The target, an AraC family transcriptional regulator from Aquimarina, or possibly one domain of it: MTDDKAKSILSSFFELEKAYFYKDINCNLYNTAKRLNTNQAYLSRIVNEYLHMSFREYINKLRIQYLLKIYHDDHKLKYYTVKAIGQELGFKSTNTFRKAFKEYAKTEFSNYKKTSLLLDQQ

The starting design, a 63-residue minibinder: MKKKSNLTYEEAIKLLEKYAKNGLPEEDKKELEKLANESAEDRFLIEMVLYMYEYLRRKREQQ

Co-folded model of the target and the binder:
């Protein structure tokens, strides 16, 4: 396939991203490739070439970035368990959520919650 | 190992506290955006600072 095909698939991929497809627990390489009318190997190569990480890494990053955007705006999230937050973001396990959060936020989620609560009291 | 992120979580929180007290000057915002474009690892923490700052600013204005 040409660079034009790769760019077209990538553009469609970003439209899925704008629609929060990554919050779906069934968001995986197979289902996404099918939606983009391509195959897993090609989509994986496109993501690695243009986004410089694996498909799974990119999806987990988007999920954590989404949490960052909404955690303070959605009053109810502060009362959710860690498990419920992970499920809301589409993670299959709480351990995967905790690892992804620590990787991108450079702190444990429990510490992030404490900091956020202290900032809200000001 | 030393090539990784230059910004730590604690440094990001200190920046946020500073901006929450003093405001976020446009020059500082541009510098943060430049740093986020130069380092993928710093980008997450910089975006955290910007989002939390905007949240705190909005909350104050809505009271």
């Amino acid at each position: 396939m040409t660079d034009d095909k790769a760019k077209s698939i990538l553009s469609s991929f970003f439209e899925l991203e704008k629609a929060y497809f990554y919050k779906d627990i069934n968001c995986n390489l197979y289902n996404t490739a099918k939606r983009l009318n391509t195959n897993q190997a090609y989509l994986s190569r496109i993501v690695n070439e243009y986004l410089h990480m694996s498909f799974r890494e990119y999806i987990n990053k988007l999920r954590i970035q989404y949490l960052l955007k909404i955690y303070h705006d959605d009053h109810k999230l502060k009362y959710y368990t860690v498990k419920a937050i992970g499920q809301e973001l589409g993670f299959k396990s709480t351990n995967t959520f905790r690892k992804a959060f620590k990787e991108y936020a450079k702190t444990e989620f429990s510490n992030y919650k404490k900091t956020s609560l202290l900032l809200d009291q000001q | 190992m030393k090539k990784k992120s230059n910004l730590t979580y604690e440094e990001a929180i200190k920046l946020l506290e500073k901006y929450a007290k003093n405001g976020l000057p446009e020059e500082d915002k541009k510098e943060l955006e430049k740093l986020a474009n130069e380092s993928a690892e710093d980008r997450f923490l910089i975006e955290m600072v910007l989002y939390m700052y905007e949240y705190l600013r909005r909350k104050r204005e809505q009271q």

The site is mostly helical. On one side lie the target's Q65, L68, K69, H72 and D73; on the other, the stretch from Y104 to T107, followed by Y112, T115, L119 and D120. The binder lays its third helix across this surface, with its first helix alongside. Every structure and binding effect described here is computed, not measured. Each variant is built on, and compared with, the best design so far, which we call the template.

The binder's K59 forms a salt bridge with the target's D120 and a hydrogen bond to its backbone. Does K59Y disrupt association with the target?

Prediction: Yes, association is disrupted, and the variant has no reliable placement. Tyrosine has no positive charge to offer the aspartate, which probably explains the loss. K59 stays.

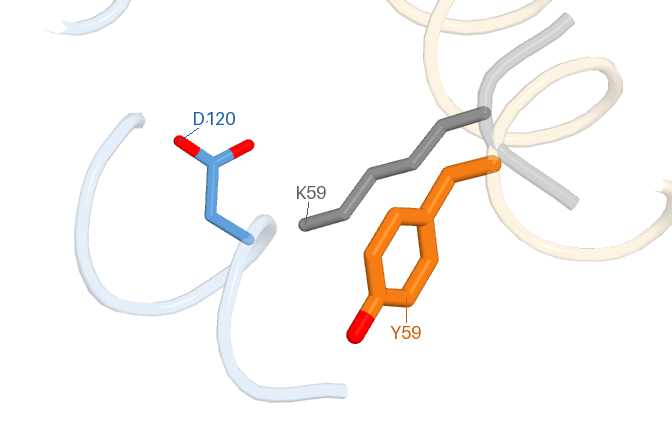
K59Y beside the target's D120, with the old side chain in gray, the new one in orange and target residues in blue. Throughout, dashed lines are the polar contacts of just the one model drawn; the text goes by what most predictions agree on, which may be fewer bonds.

The binder's R57, also on helix 3, makes no lasting contact with the target. If we swap in R57K, does the binder hold on any differently?

Prediction: Not really; about the same as before. Lysine keeps the charge and likewise stays clear of the target, so there seems little to gain or lose. The template is unchanged.

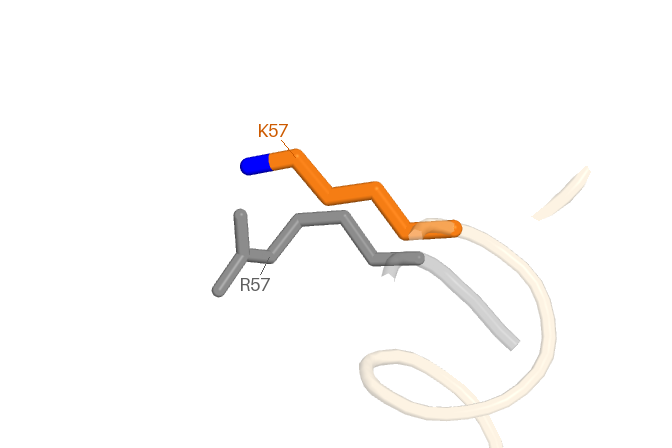
R57K, with no target residue near enough to draw.

On helix 1, the binder's Y9 rests against the target's K106 and T107 and hydrogen-bonds to T115. Would Y9F be worth keeping for binding purposes?

Prediction: Yes, binding improves greatly, and this becomes the template. F9 gives up the hydrogen bond and sits against the target's T107, Y112 and T115, while the binder's L56 eases away from L119. Without its hydroxyl, the ring may settle better beside the target's Y112. A hydrogen bond does not always repay the cost of taking a polar group out of water.

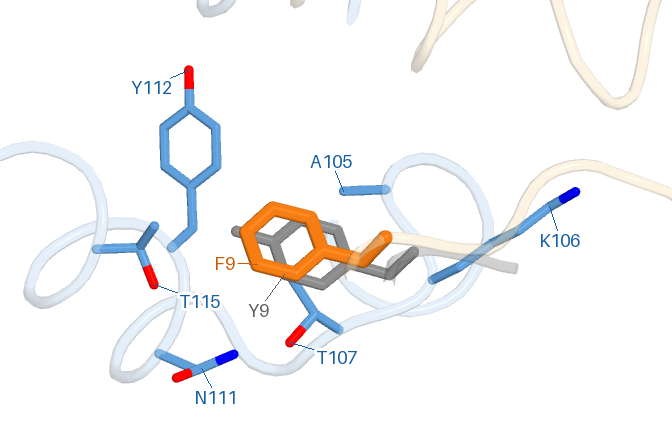
Y9F among the target's K106, T107, Y112 and T115.

The binder's F9 now lies on the target's T107, Y112 and T115. With F9E, is binding tightened or loosened?

Prediction: Loosened a great deal, by the look of it. No convincing complex emerges. Glutamate removes the ring and brings a charge to an uncharged patch, and either could be costly. We keep F9.

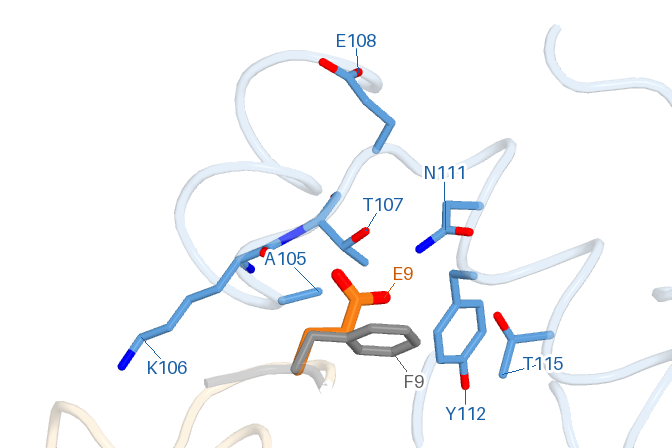
F9E laid onto the template's pose, near the target's T107, E108, Y112 and T115.

The binder's L45, on helix 3, leans on the target's A105 and K106. What is L45M likely to do to binding?

Prediction: Likely diminish it, so L45 stays. Methionine reaches the same residues, and the contacts do not explain the drop. Its more flexible chain may cost more to hold in place.

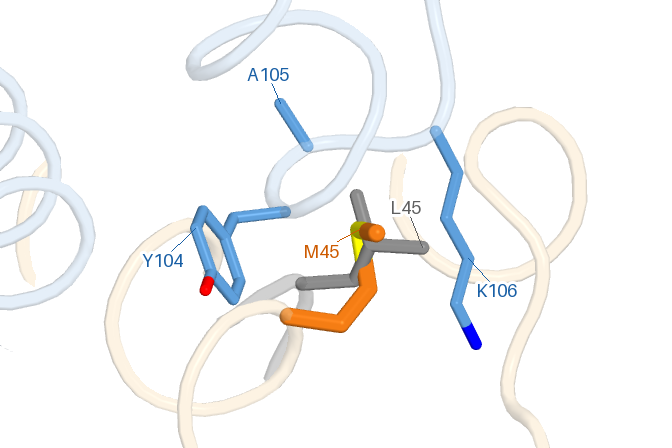
L45M next to the target's Y104, A105 and K106.

The binder's F9 covers the target's T107, Y112 and T115, and its Y51 lies along L68 and K69. Does combining F9Q and Y51A make a better binder than the template?

Prediction: No, a far poorer one, with no dependable position on the target. Two aromatic rings disappear together, presumably taking much nonpolar contact with them. We cannot divide the blame, and neither change is kept.

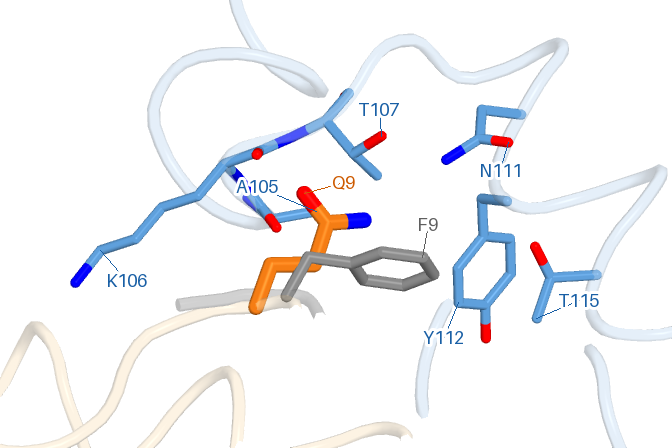
F9Q laid onto the template's pose, by the target's T107, Y112 and T115.

Does F9N alone, replacing the binder's ring at the target's T107, Y112 and T115, disrupt association?

Prediction: Yes, severely, and the binder's placement becomes uncertain. Asparagine is neutral, so charge is unlikely to be the whole story behind F9E. A small polar group probably cannot cover this patch as a ring does. F9 remains.

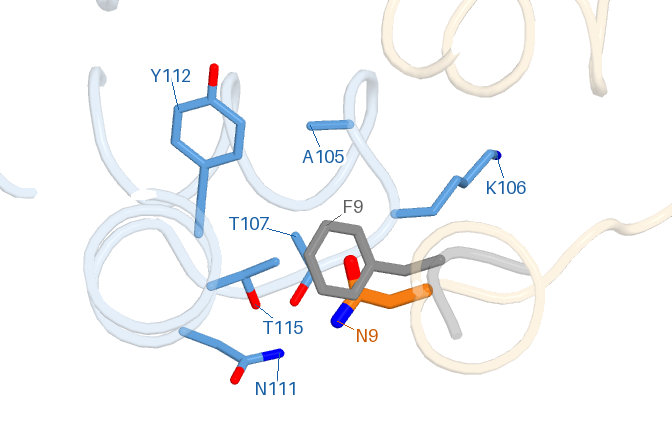
F9N facing the target's T107, Y112 and T115.

Back at the binder's L45, which touches the target's A105 and K106, does swapping in L45V alter the hold?

Prediction: Yes, it loses some hold, and the template stands. Valine still meets the target's K106 but no longer A105. It may be too short, and its branching close to the backbone suits a helix less well. Along with L45M, this suggests that being hydrophobic is not enough here.

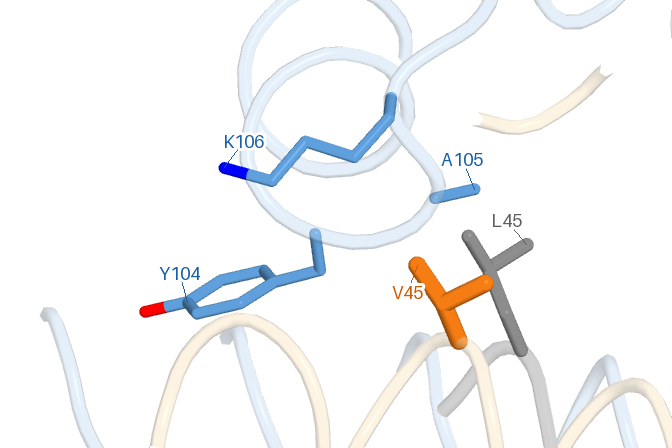
L45V beside the target's Y104, A105 and K106.

The binder's L7, in a loop, just grazes the target's K106, while its F44 nestles among I64, L68, Y104 and A105. Would L7R and F44H together be worth adopting?

Prediction: No, binding declines sharply, and no trustworthy arrangement is found. Histidine brings polarity into a hydrophobic pocket, and arginine puts a positive charge near the target's lysine. Either or both could be responsible.

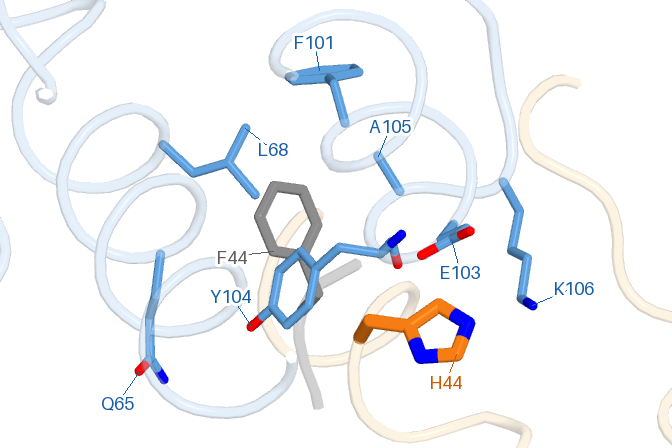
F44H among the target's Q65, L68, Y104 and A105.

Toward the end of helix 3, the binder's L56 only brushes the target's L119 and D120. With L56A, is binding tightened or loosened?

Prediction: Loosened, and by a lot. Alanine makes no lasting contact, and the binder's neighboring Y55 loses both its packing and its hydrogen bond with the target's D120. Leucine seems to support this end of the interface, so a light contact can belong to an important residue. L56 stays.

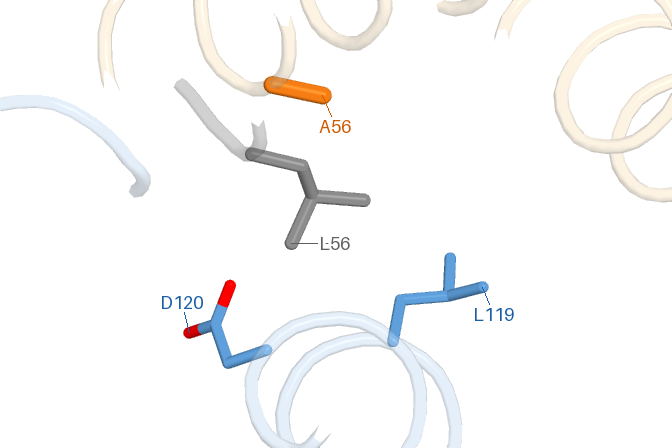
L56A near the target's L119 and D120.

The binder's N6 sits in a loop without a regular partner, and its Y51 rests on the target's L68 and K69. What are N6W and Y51W likely to do to binding?

Prediction: Likely diminish it, so both are dropped. W6 finds no partner either, and W51 meets the same residues as the tyrosine. The extra bulk buys no new partners, though the contacts leave the decline unexplained.

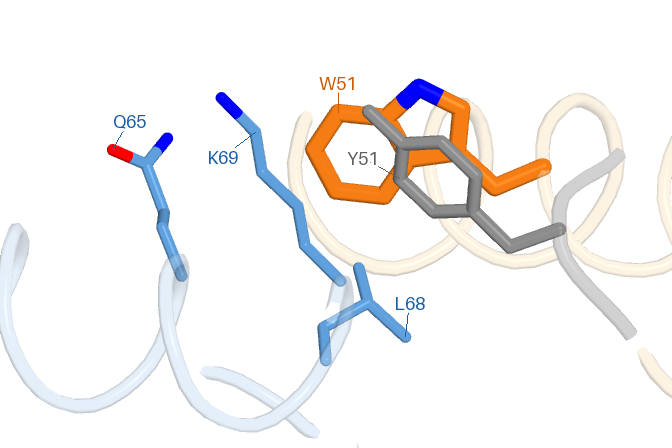
Y51W against the target's Q65, L68 and K69.

On helix 3, the binder's E41 skims the target's K106, and its M48 sits between L68 and Y112. Is the version with E41M and M48Q a better binder than the template?

Prediction: No, it is much poorer, and it has no well-defined place on the target. The likelier cause is glutamine's polar amide in the hydrophobic middle of the site, but E41M may contribute. Neither goes forward.

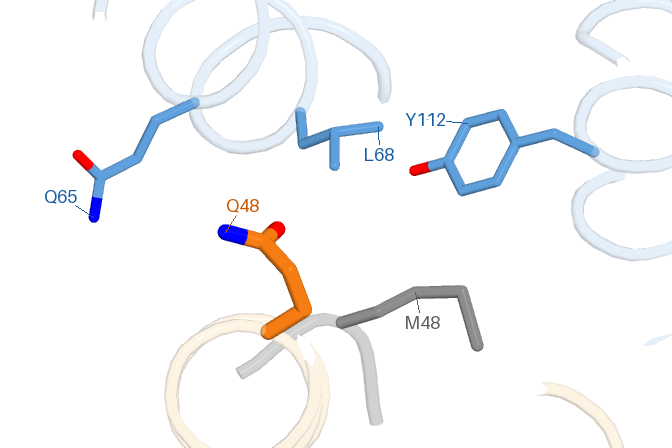
M48Q near the target's Q65, L68 and Y112.

The binder's F44 contacts the target's I64, L68, Y104 and A105, and its neighbor L45 contacts A105 and K106. Do F44V and L45F together disrupt association?

Prediction: No, association is promoted, and the pair enters the template. V44 meets the target's K61, Q65 and Y104, while F45 covers A105 and K106. Elsewhere, the binder's S5 backbone gains a hydrogen bond to K106, its E47 gains one to Q65, and its M48 reaches A105. Moving the ring along by one position may let the helix seat better, though neither change can be credited alone.

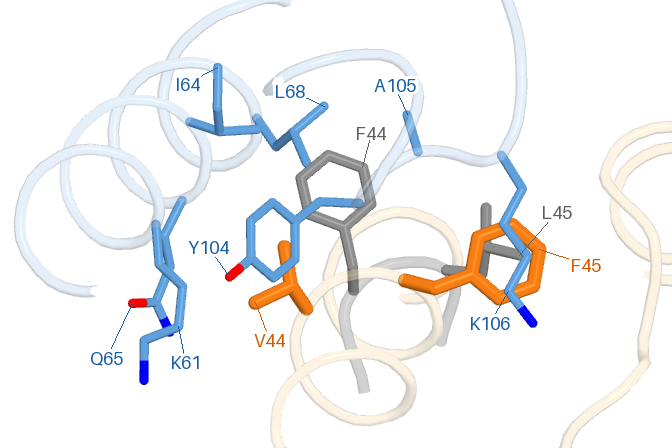
F44V and L45F with the target's K61, Q65, Y104, A105 and K106.

On helix 1, the binder's E17 lies against the target's L119. If we swap in E17K, does the binder hold on any differently?

Prediction: Not really, and E17 stays. Lysine touches the same leucine. The contact probably uses the carbon stem that both side chains share, leaving the charge with little to do.

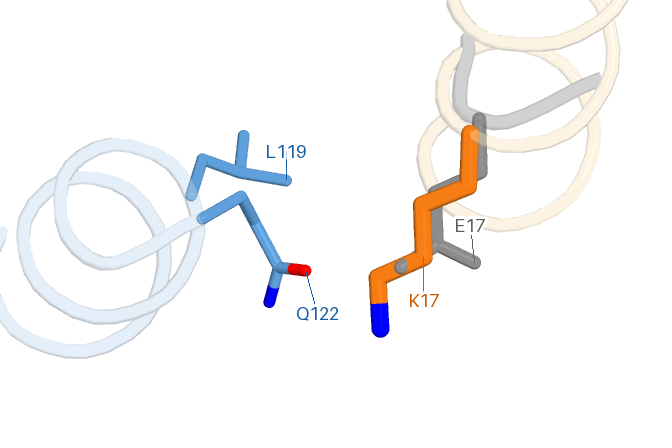
E17K beside the target's L119 and Q122.

The binder's E41 sits near a like charge, the target's E103, and its V44 touches K61, Q65 and Y104. Would E41F and V44M be worth keeping?

Prediction: No, binding declines. F41 removes the charge but only glances off the target's E103 and K106. M44 extends its reach to I64 and L68, while the binder's S5 loses its backbone hydrogen bond to K106. The added bulk may unsettle the helix, but which change is at fault is unclear.

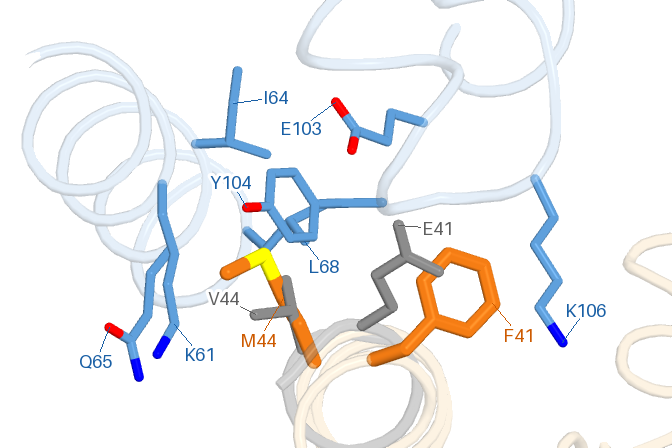
E41F and V44M near the target's K61, I64, L68, E103, Y104 and K106.

The binder's F9 sits on the target's T107, Y112 and T115, and its R58 forms a salt bridge with D73. With F9M and R58M, is binding tightened or loosened?

Prediction: Greatly loosened, by the look of it, with no credible docking. A ring and a charge pair vanish at once, so methionine's fit at position 9 cannot be judged separately. The template keeps both residues.

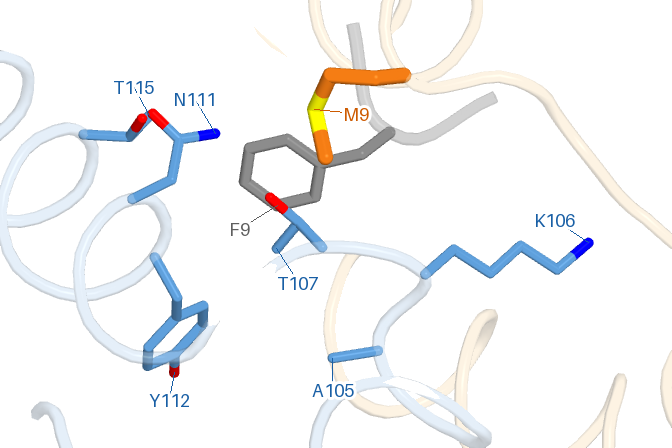
F9M laid onto the template's pose, beside the target's T107, Y112 and T115.

The binder's E47 hydrogen-bonds to the target's Q65, and its F9 still contacts T107, Y112 and T115. What are F9Y and E47L likely to do to binding?

Prediction: Likely very little, so the template stays. Y9 keeps the ring's contacts and restores the hydrogen bond to the target's T115. L47 hardly reaches Q65, and the binder's L16 picks up L119. Given the earlier gain from Y9F, either these changes offset each other or the hydroxyl matters less in this template, where tyrosine also reaches the target's Y112.

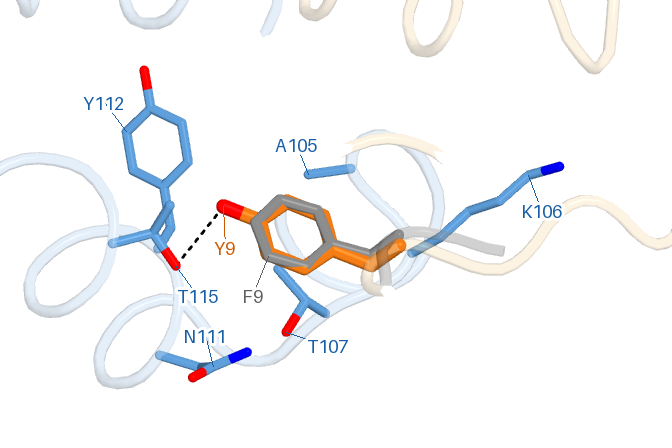
F9Y among the target's K106, T107, Y112 and T115.

The binder's D42, on helix 3, forms a salt bridge with the target's K106. Is the D42E version a better binder than the template?

Prediction: Yes, it is the better binder, and we keep it. The salt bridge persists and the binder's F9 gains contact with K106, although the S5 backbone hydrogen bond is lost. Glutamate's extra length may let the lysine lie more comfortably, and glutamate also favors helices more than aspartate does.

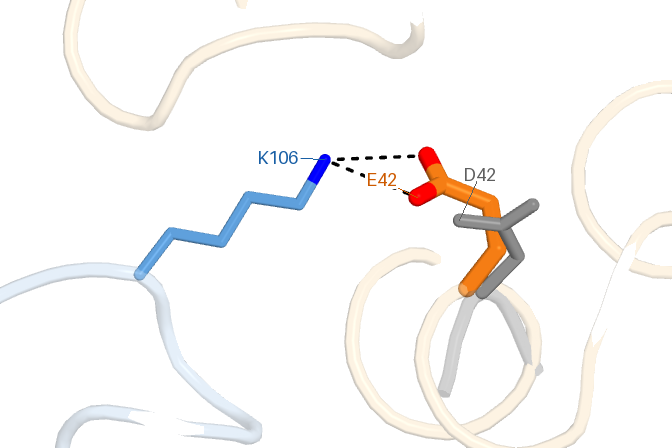
D42E with the target's K106.

The best design overall carries Y9F, D42E, F44V and L45F. It is predicted to bind far better than the start, with a confidently modelled interface.

Its sequence: MKKKSNLTFEEAIKLLEKYAKNGLPEEDKKELEKLANESAEERVFIEMVLYMYEYLRRKREQQ

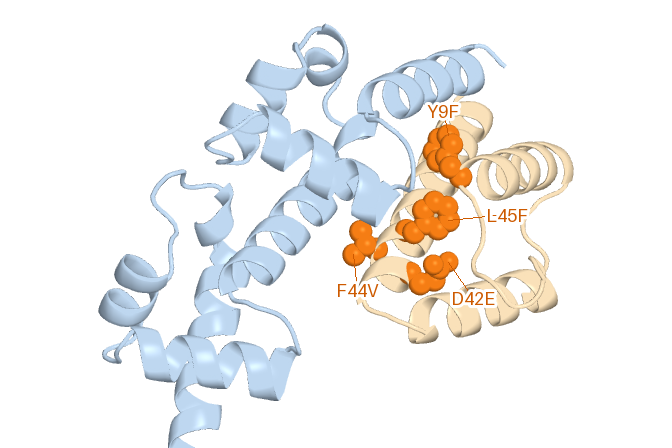
The final complex, with the target in pale blue, the binder in pale orange and side chains that differ from the start as orange spheres.

What does this target want? The predictions favor an aromatic ring at binder position 9, preferably phenylalanine, against the target's T107, Y112 and T115. On helix 3, they favor a small hydrophobic V44 paired with F45 over the target's Y104 to K106. The binder's M48, Y51 and M52 continue this surface across L68, Y112 and H72, though their individual contributions are untested. L56 is best kept by the target's L119, where it seems to help the binder's Y55 reach D120.

Around the edges, the predictions favor complementary charges: the binder's E42 for the target's K106, K59 for D120 and, less certainly, R58 for D73. Binder positions 17 and 57 tolerate lysine. Avoid small polar or acidic residues at 9, methionine or valine at 45, alanine at 56 and tyrosine at 59. Polar side chains at 44 and 48 also look risky, although they appear only in paired changes.